# Side-chain replacements in a nanobody against a Lactococcus helix-turn-helix protein

A binder at this site must cover a largely hydrophobic helical surface while accommodating the charged and polar groups at its edges. The target is a helix-turn-helix domain-containing protein from Lactococcus, and the binder is a nanobody (VHH). All structures, and every gain, loss or lack of change in binding, are computed rather than measured.

Target sequence: MKKTKLQIMREKAGYDIGELADIVSPLIEKTVVKGLRFDQINALTIMYEFGHIKFNDDLLKVYAQALGCSVDELVEEE

Starting nanobody: EVQLVESGGGLVQPGGSLRLSCTASGMIFRIIAMGWYRQAPGNQRELAATILPDDLTVYADSVKGRFTISRDKNTVYLQMNSLKPEDTAVYYCHLPVLDYSGEYVDYWGQGTQVTVSS

Computed backbone of the complex, before any changes:
Amino acid sequence: MKKTKLQIMREKAGYDIGELADIVSPLIEKTVVKGLRFDQINALTIMYEFGHIKFNDDLLKVYAQALGCSVDELVEEE
Amino acid sequence: EVQLVESGGGLVQPGGSLRLSCTASGMIFRIIAMGWYRQAPGNQRELAATILPDDLTVYADSVKGRFTISRDKNTVYLQMNSLKPEDTAVYYCHLPVLDYSGEYVDYWGQGTQVTVSS
């Protein structure tokens, strides 16, 4: 199975999925997409990583910030 | 072992409605989401809708406003309204979980045919 860009960048940063969700959680609270519970953020992280759902612009920026990478590094081609 | 039992497919005329259901049973550690993929002949399987914890829903653009996903415990429902011929596909229940080792596992239903034809 082909790894998503999120998986590649998460592994490069050395985080497991739960650690990434922990970093994302406070960052989301500073955006218009606030109010998500940790279990929702954890589920979203998994669904993004395994390619089931597409990032919206707000979440894409949050995940890029959490991973210390650019938005372009997380965008899937197609 | 995990089992998915799907029902509700069938043949309808354009503009009609169908409701799909899928019940998950067996030893399931942690459900990540419950949802529906669909596959038309000659096409790749694509997400139609999925529901995450606390009823956070995500829809494909092609079904927004016409399909409504909902969940009651281990049963997921897809209400399909205003059906079009392009909705014709095999619909697969999708159950991504974490197992007791924390590993990601996908479970899929056997598929139920939805045919929209005049």

Numbering is sequential along each chain and follows no antibody scheme. The target's A43, L44, I46, M47 and F50 form the nonpolar surface, flanked by R37, D39 and Q40 at one end and H52 and I53 at the other.

## Variant 1

L52->I/L98->G/Y104->F is predicted to bind worse than the starting design, which remains the running best. In CDR2, I52 retains target A43 and L44 and adds Q40. In CDR3, G98 gives up target I46, and F104, lacking the hydroxyl, loses the hydrogen bond to target H52. Either loss may contribute.

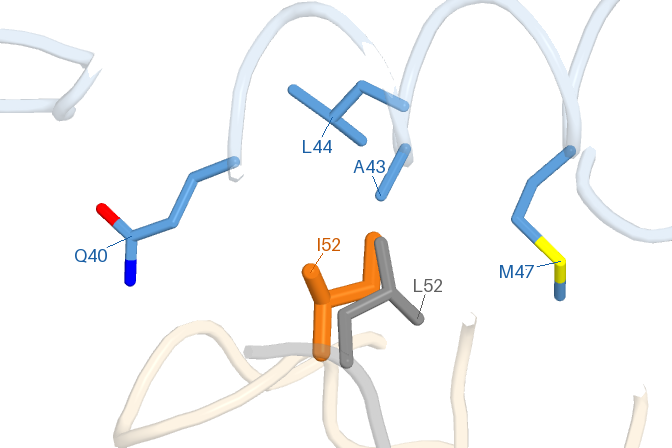
L52->I beside target Q40, A43, L44 and M47, with the old side chain gray, the new one orange and target residues blue. In every panel, a dashed line is a polar contact in that particular model; the text counts only contacts that most of the models share.

## Variant 2

With P53->V/L98->I/Y104->D, computed binding goes down sharply. Binder P53 had contacted target D39, Q40 and A43, and both CDR3 residues lay against target I46. No reliable pose emerges, perhaps because aspartate puts a charge where a ring covered target I46 and F50.

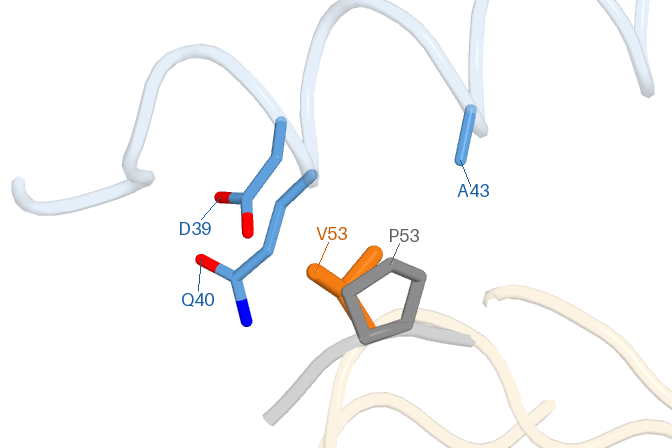
P53->V, overlaid on the earlier pose, with target D39, Q40 and A43.

## Variant 3

D54->G/P96->N is predicted to boost binding and becomes the running best. Glycine in CDR2 sacrifices a salt bridge to target R37 but removes a negative charge near target D39. In CDR3, N96 grazes target I46 and F50 where proline grazed M47. Binder H94 gains a hydrogen bond to target H52, while binder Y104 loses its own and reaches target I17. Neither replacement can be credited alone.

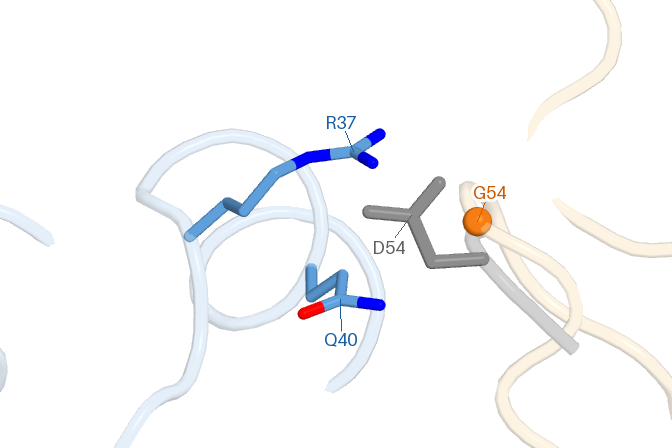
D54->G beside target R37 and Q40.

## Variant 4

L56->Y/L98->Q/E103->P is favored by the calculation and carried forward. In CDR2, leucine touched target L36, Q40 and L44; tyrosine keeps L36 and L44, perhaps covering them better with its broad ring. The two CDR3 positions make no lasting contact before or after, although they could influence loop shape. Binder H94 also gains target M47.

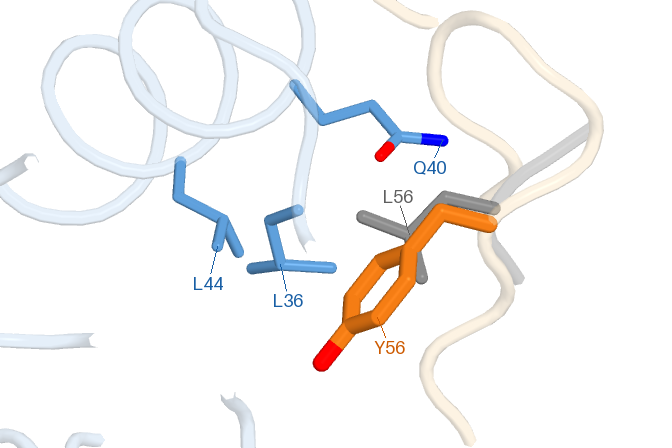
L56->Y beside target L36, Q40 and L44.

## Variant 5

L52->T/Y56->Q is predicted to bind far worse than the running best. The old CDR2 side chains together covered target L36, A43 and L44. Smaller, more polar ones plausibly suit this patch poorly, and the complex cannot be modelled with confidence.

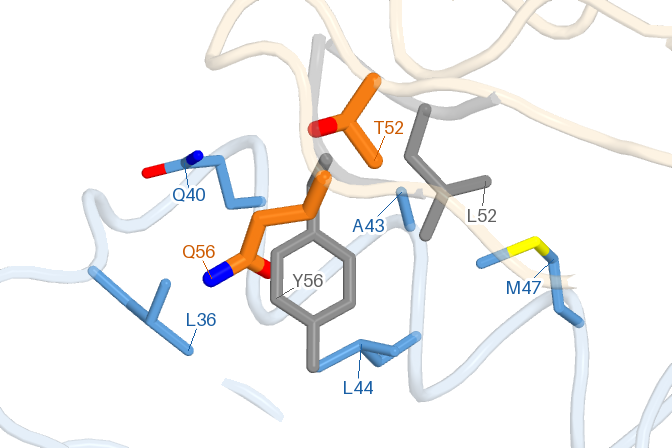
Y56->Q/L52->T near target L36, A43 and L44.

## Variant 6

G54->E/D106->E is predicted to diminish binding greatly. Binder E54 reaches target R37 but brings a carboxylate near target D39. In CDR3, E106 keeps the hydrogen bond to target H52 but no longer rests against it. Repulsion and a looser fit are both possible causes.

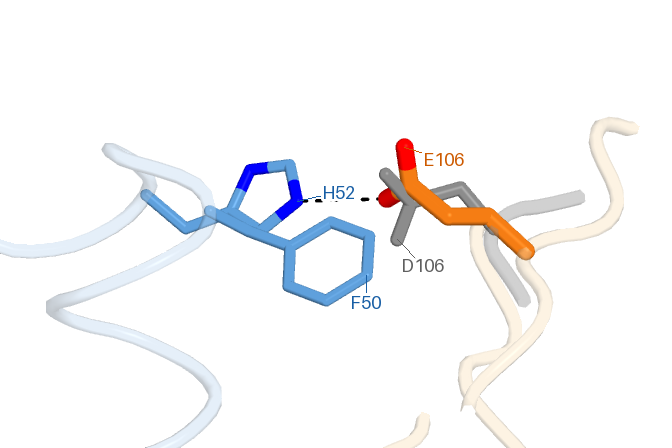
D106->E beside target F50 and H52.

## Variant 7

L52->F/Y104->L/D106->V is strongly disfavored by the calculation, leaving the pose uncertain. Binder F52 adds bulk where leucine met target A43 and L44. L104 removes the ring that spanned target I17, I46 and F50, and valine cannot reproduce aspartate's hydrogen bond to target H52.

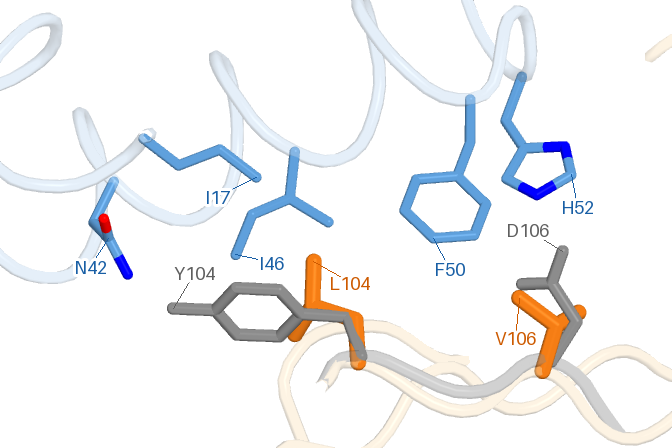
Y104->L/D106->V, overlaid on the earlier pose, with target I17, I46, F50 and H52.

## Variant 8

For L52->F/V58->T/Y104->H, computed binding goes down steeply. In CDR2, V58 had leaned on target I53. Threonine there and histidine at binder position 104 make two hydrophobic contacts more polar, a plausible cost, though no dependable structure shows the new arrangement.

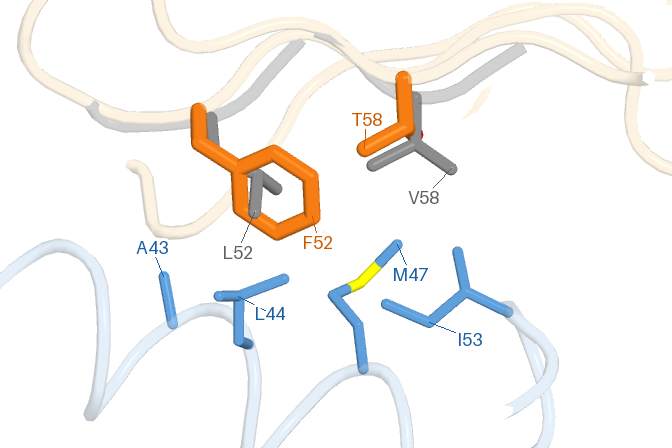
L52->F/V58->T near target A43, L44, M47 and I53.

## Variant 9

P53->V/G54->D leaves computed binding about the same and is not kept. Binder V53 preserves the backbone hydrogen bond to target Q40, and D54 restores the salt bridge to target R37. An acid is thus tolerated here alongside valine, but the pair brings no net gain.

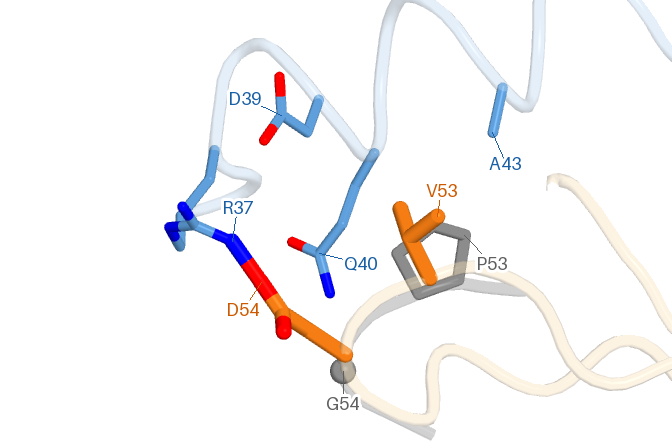
P53->V/G54->D near target R37, D39, Q40 and A43.

## Variant 10

L52->A/V58->P/D106->Y is predicted to bind much worse, and its placement is unresolved. Alanine shortens the side chain that met target A43 and L44, proline may distort the strand facing target I53, and tyrosine replaces the small carboxylate bonded to target H52.

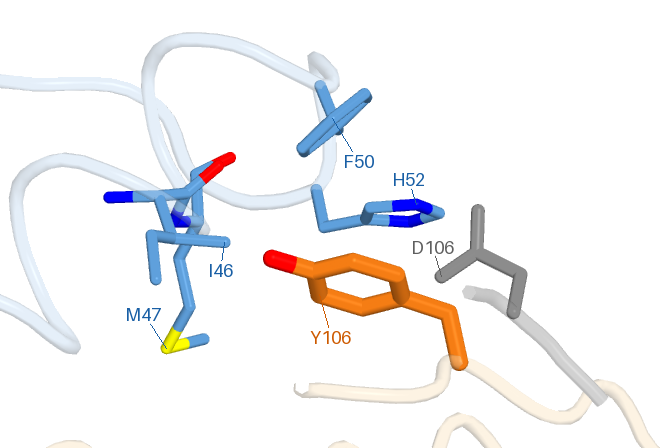
D106->Y near target I46, M47, F50 and H52.

## Variant 11

G54->Y/Y56->L/N96->I is heavily disfavored by the calculation. Binder Y54 and I96 make firmer contact than their predecessors, with target R37 and Q40 and with target I46, respectively. However, binder position 56 loses target L36, binder A33 and H94 lose target M47, and binder V58 loses target I53. These losses may outweigh the additions.

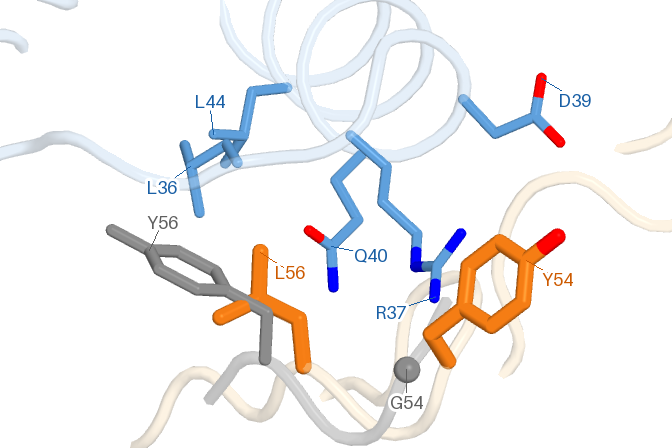
Y56->L/G54->Y near target L36, R37, Q40 and L44.

## Variant 12

P53->I/G54->T/H94->Y sends computed binding far down. Binder position 53 loses its backbone hydrogen bond to target Q40, although T54 now meets target D39 and Q40. In CDR3, Y94 still lies against target M47 and H52 but lacks histidine's hydrogen bond. The missing polar links may matter.

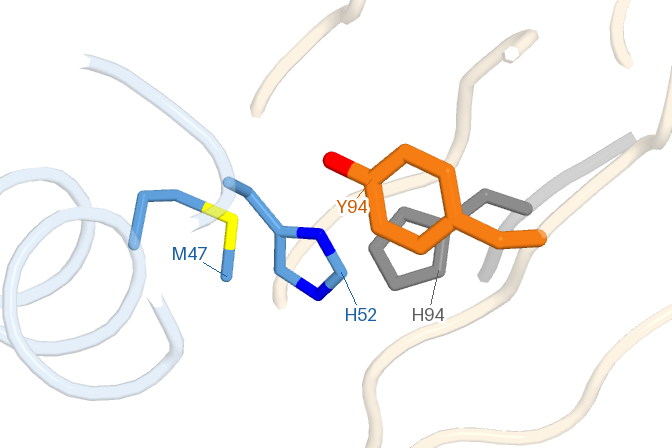
H94->Y beside target M47 and H52.

## Variant 13

Y56->L/V58->Y/N96->P is predicted to diminish binding substantially. Back as leucine, binder position 56 touches target Q40 instead of L36 and L44. Binder Y58 retains target I53, while P96 only brushes target M47, which binder H94 no longer reaches. Poorer hydrophobic coverage is a possible explanation.

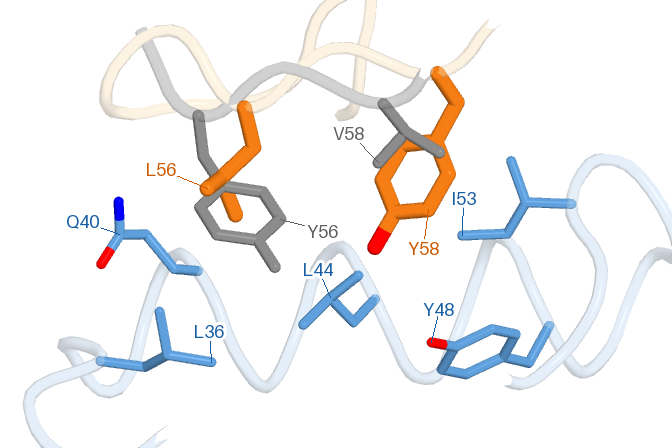
Y56->L/V58->Y near target L36, Q40, L44 and I53.

## Variant 14

With L52->H/P53->L/N96->Y, the nanobody is predicted to bind far worse. A polar ring replaces the leucine on target A43 and L44, CDR2 loses a rigid proline, and CDR3 gains bulk near target I46 and F50. Without a trustworthy pose, the cause remains open.

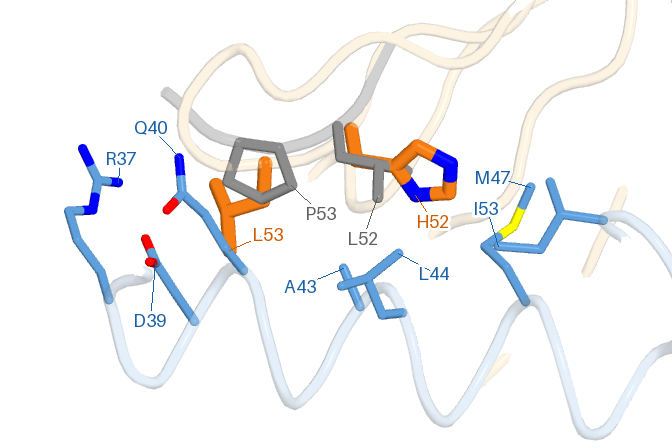
L52->H/P53->L, overlaid on the earlier pose, with target Q40, A43 and L44.

## Variant 15

G54->T/Y104->N is strongly disfavored by the calculation and yields no convincing complex. Binder G54 scarcely met the target, whereas Y104 covered target I17, I46 and F50. Asparagine is probably too short and polar for that role, though threonine may also contribute.

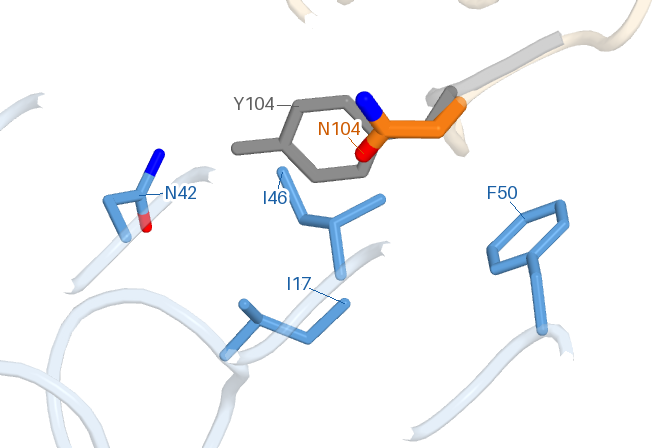
Y104->N near target I17, N42, I46 and F50.

## Variant 16

After L52->F/G54->N, computed binding goes down by a wide margin, and the geometry is uncertain. A rigid phenyl ring may not fit where leucine met target A43 and L44. Asparagine could also restrict the loop beside target R37 and Q40.

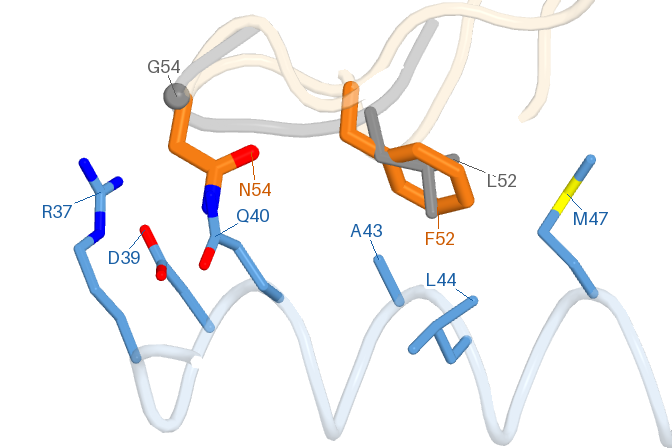
L52->F/G54->N, overlaid on the earlier pose, with target R37, Q40, A43 and L44.

## Variant 17

With V58->I/V97->I/D99->T, computed binding goes up, giving a new running best. Binder I58 touches target I53 as valine did, and its extra carbon may fill the space better. CDR3 positions 97 and 99 have no persistent target contact in either form, so the contacts do not establish the cause.

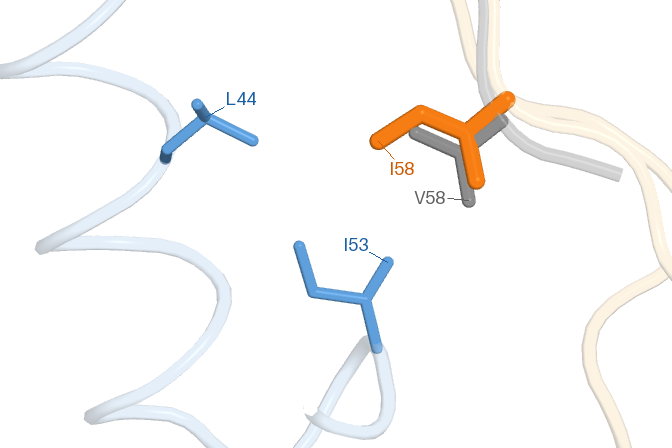
V58->I beside target L44 and I53.

## Variant 18

L52->F/Y56->H/Y104->N is predicted to bind far worse than the new running best, with no reliable placement. The replacements may disturb several patches at once: target A43 and L44 under binder L52, target L36 and Q40 under binder Y56, and target I17, I46 and F50 under binder Y104.

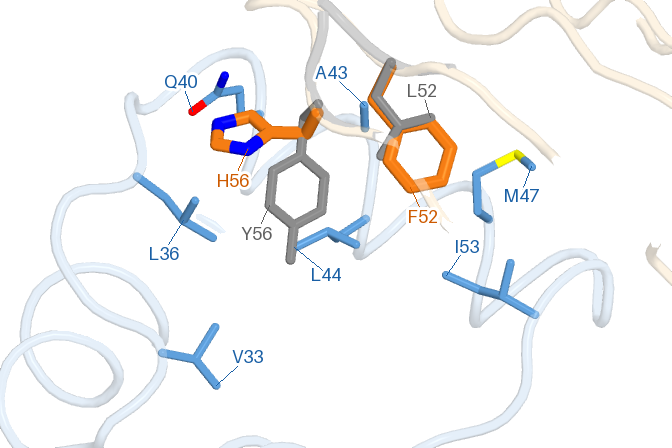
Y56->H/L52->F, overlaid on the earlier pose, with target L36, Q40, A43 and L44.

## Variant 19

A33->G/L52->R/P53->A is predicted to diminish binding severely, and the new contacts cannot be assigned. Glycine removes the CDR1 methyl group that met target M47, arginine brings charge toward nonpolar target A43 and L44, and alanine may loosen the turn bonded to target Q40.

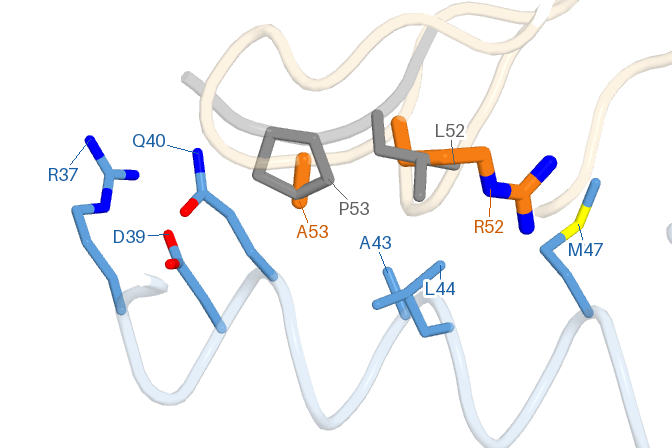
L52->R/P53->A, overlaid on the earlier pose, with target Q40, A43, L44 and M47.

## The final design and what the target favors

Variant 17 is the overall best, combining D54->G/P96->N, L56->Y/L98->Q/E103->P and V58->I/V97->I/D99->T. It is predicted to bind far better than the start, with a confidently modelled interface.

Final sequence: EVQLVESGGGLVQPGGSLRLSCTASGMIFRIIAMGWYRQAPGNQRELAATILPGDYTIYADSVKGRFTISRDKNTVYLQMNSLKPEDTAVYYCHLNIQTYSGPYVDYWGQGTQVTVSS

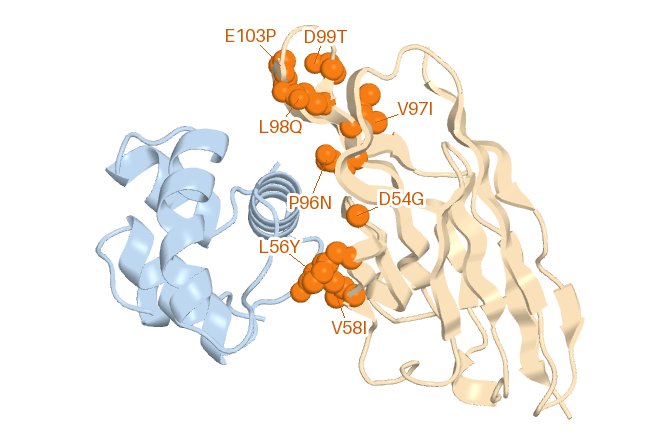
The final complex, with the target pale blue, the binder pale orange and side chains that differ from the start as orange spheres.

The predictions favor close hydrophobic coverage of the helical surface. Binder L52 supplies a medium aliphatic side chain for target A43 and L44, and binder Y104 an aromatic ring for target I17, I46 and F50. Every variant altering either fares worse, although neither is replaced alone. Binder I32, A33 and T50 complete the cover over target A43, I46 and M47. Alongside, the favored combinations place binder Y56 against target L36 and binder I58 against target I53.

At the polar ends, the predictions favor keeping specific hydrogen bonds. Target H52 is held by binder H94, D106 and framework Y37, with framework W108 resting against it. Target Q40 bonds to the backbone of binder P53. Next to that proline, glycine suffices, and a salt bridge to target R37 appears dispensable.

The calculations argue against shrinking binder L52 or making it aromatic, polar or charged, against smaller side chains at binder positions 56 and 104, and against disturbing the partners of target H52. Because every variant combines replacements, these preferences are inferences from recurring patterns.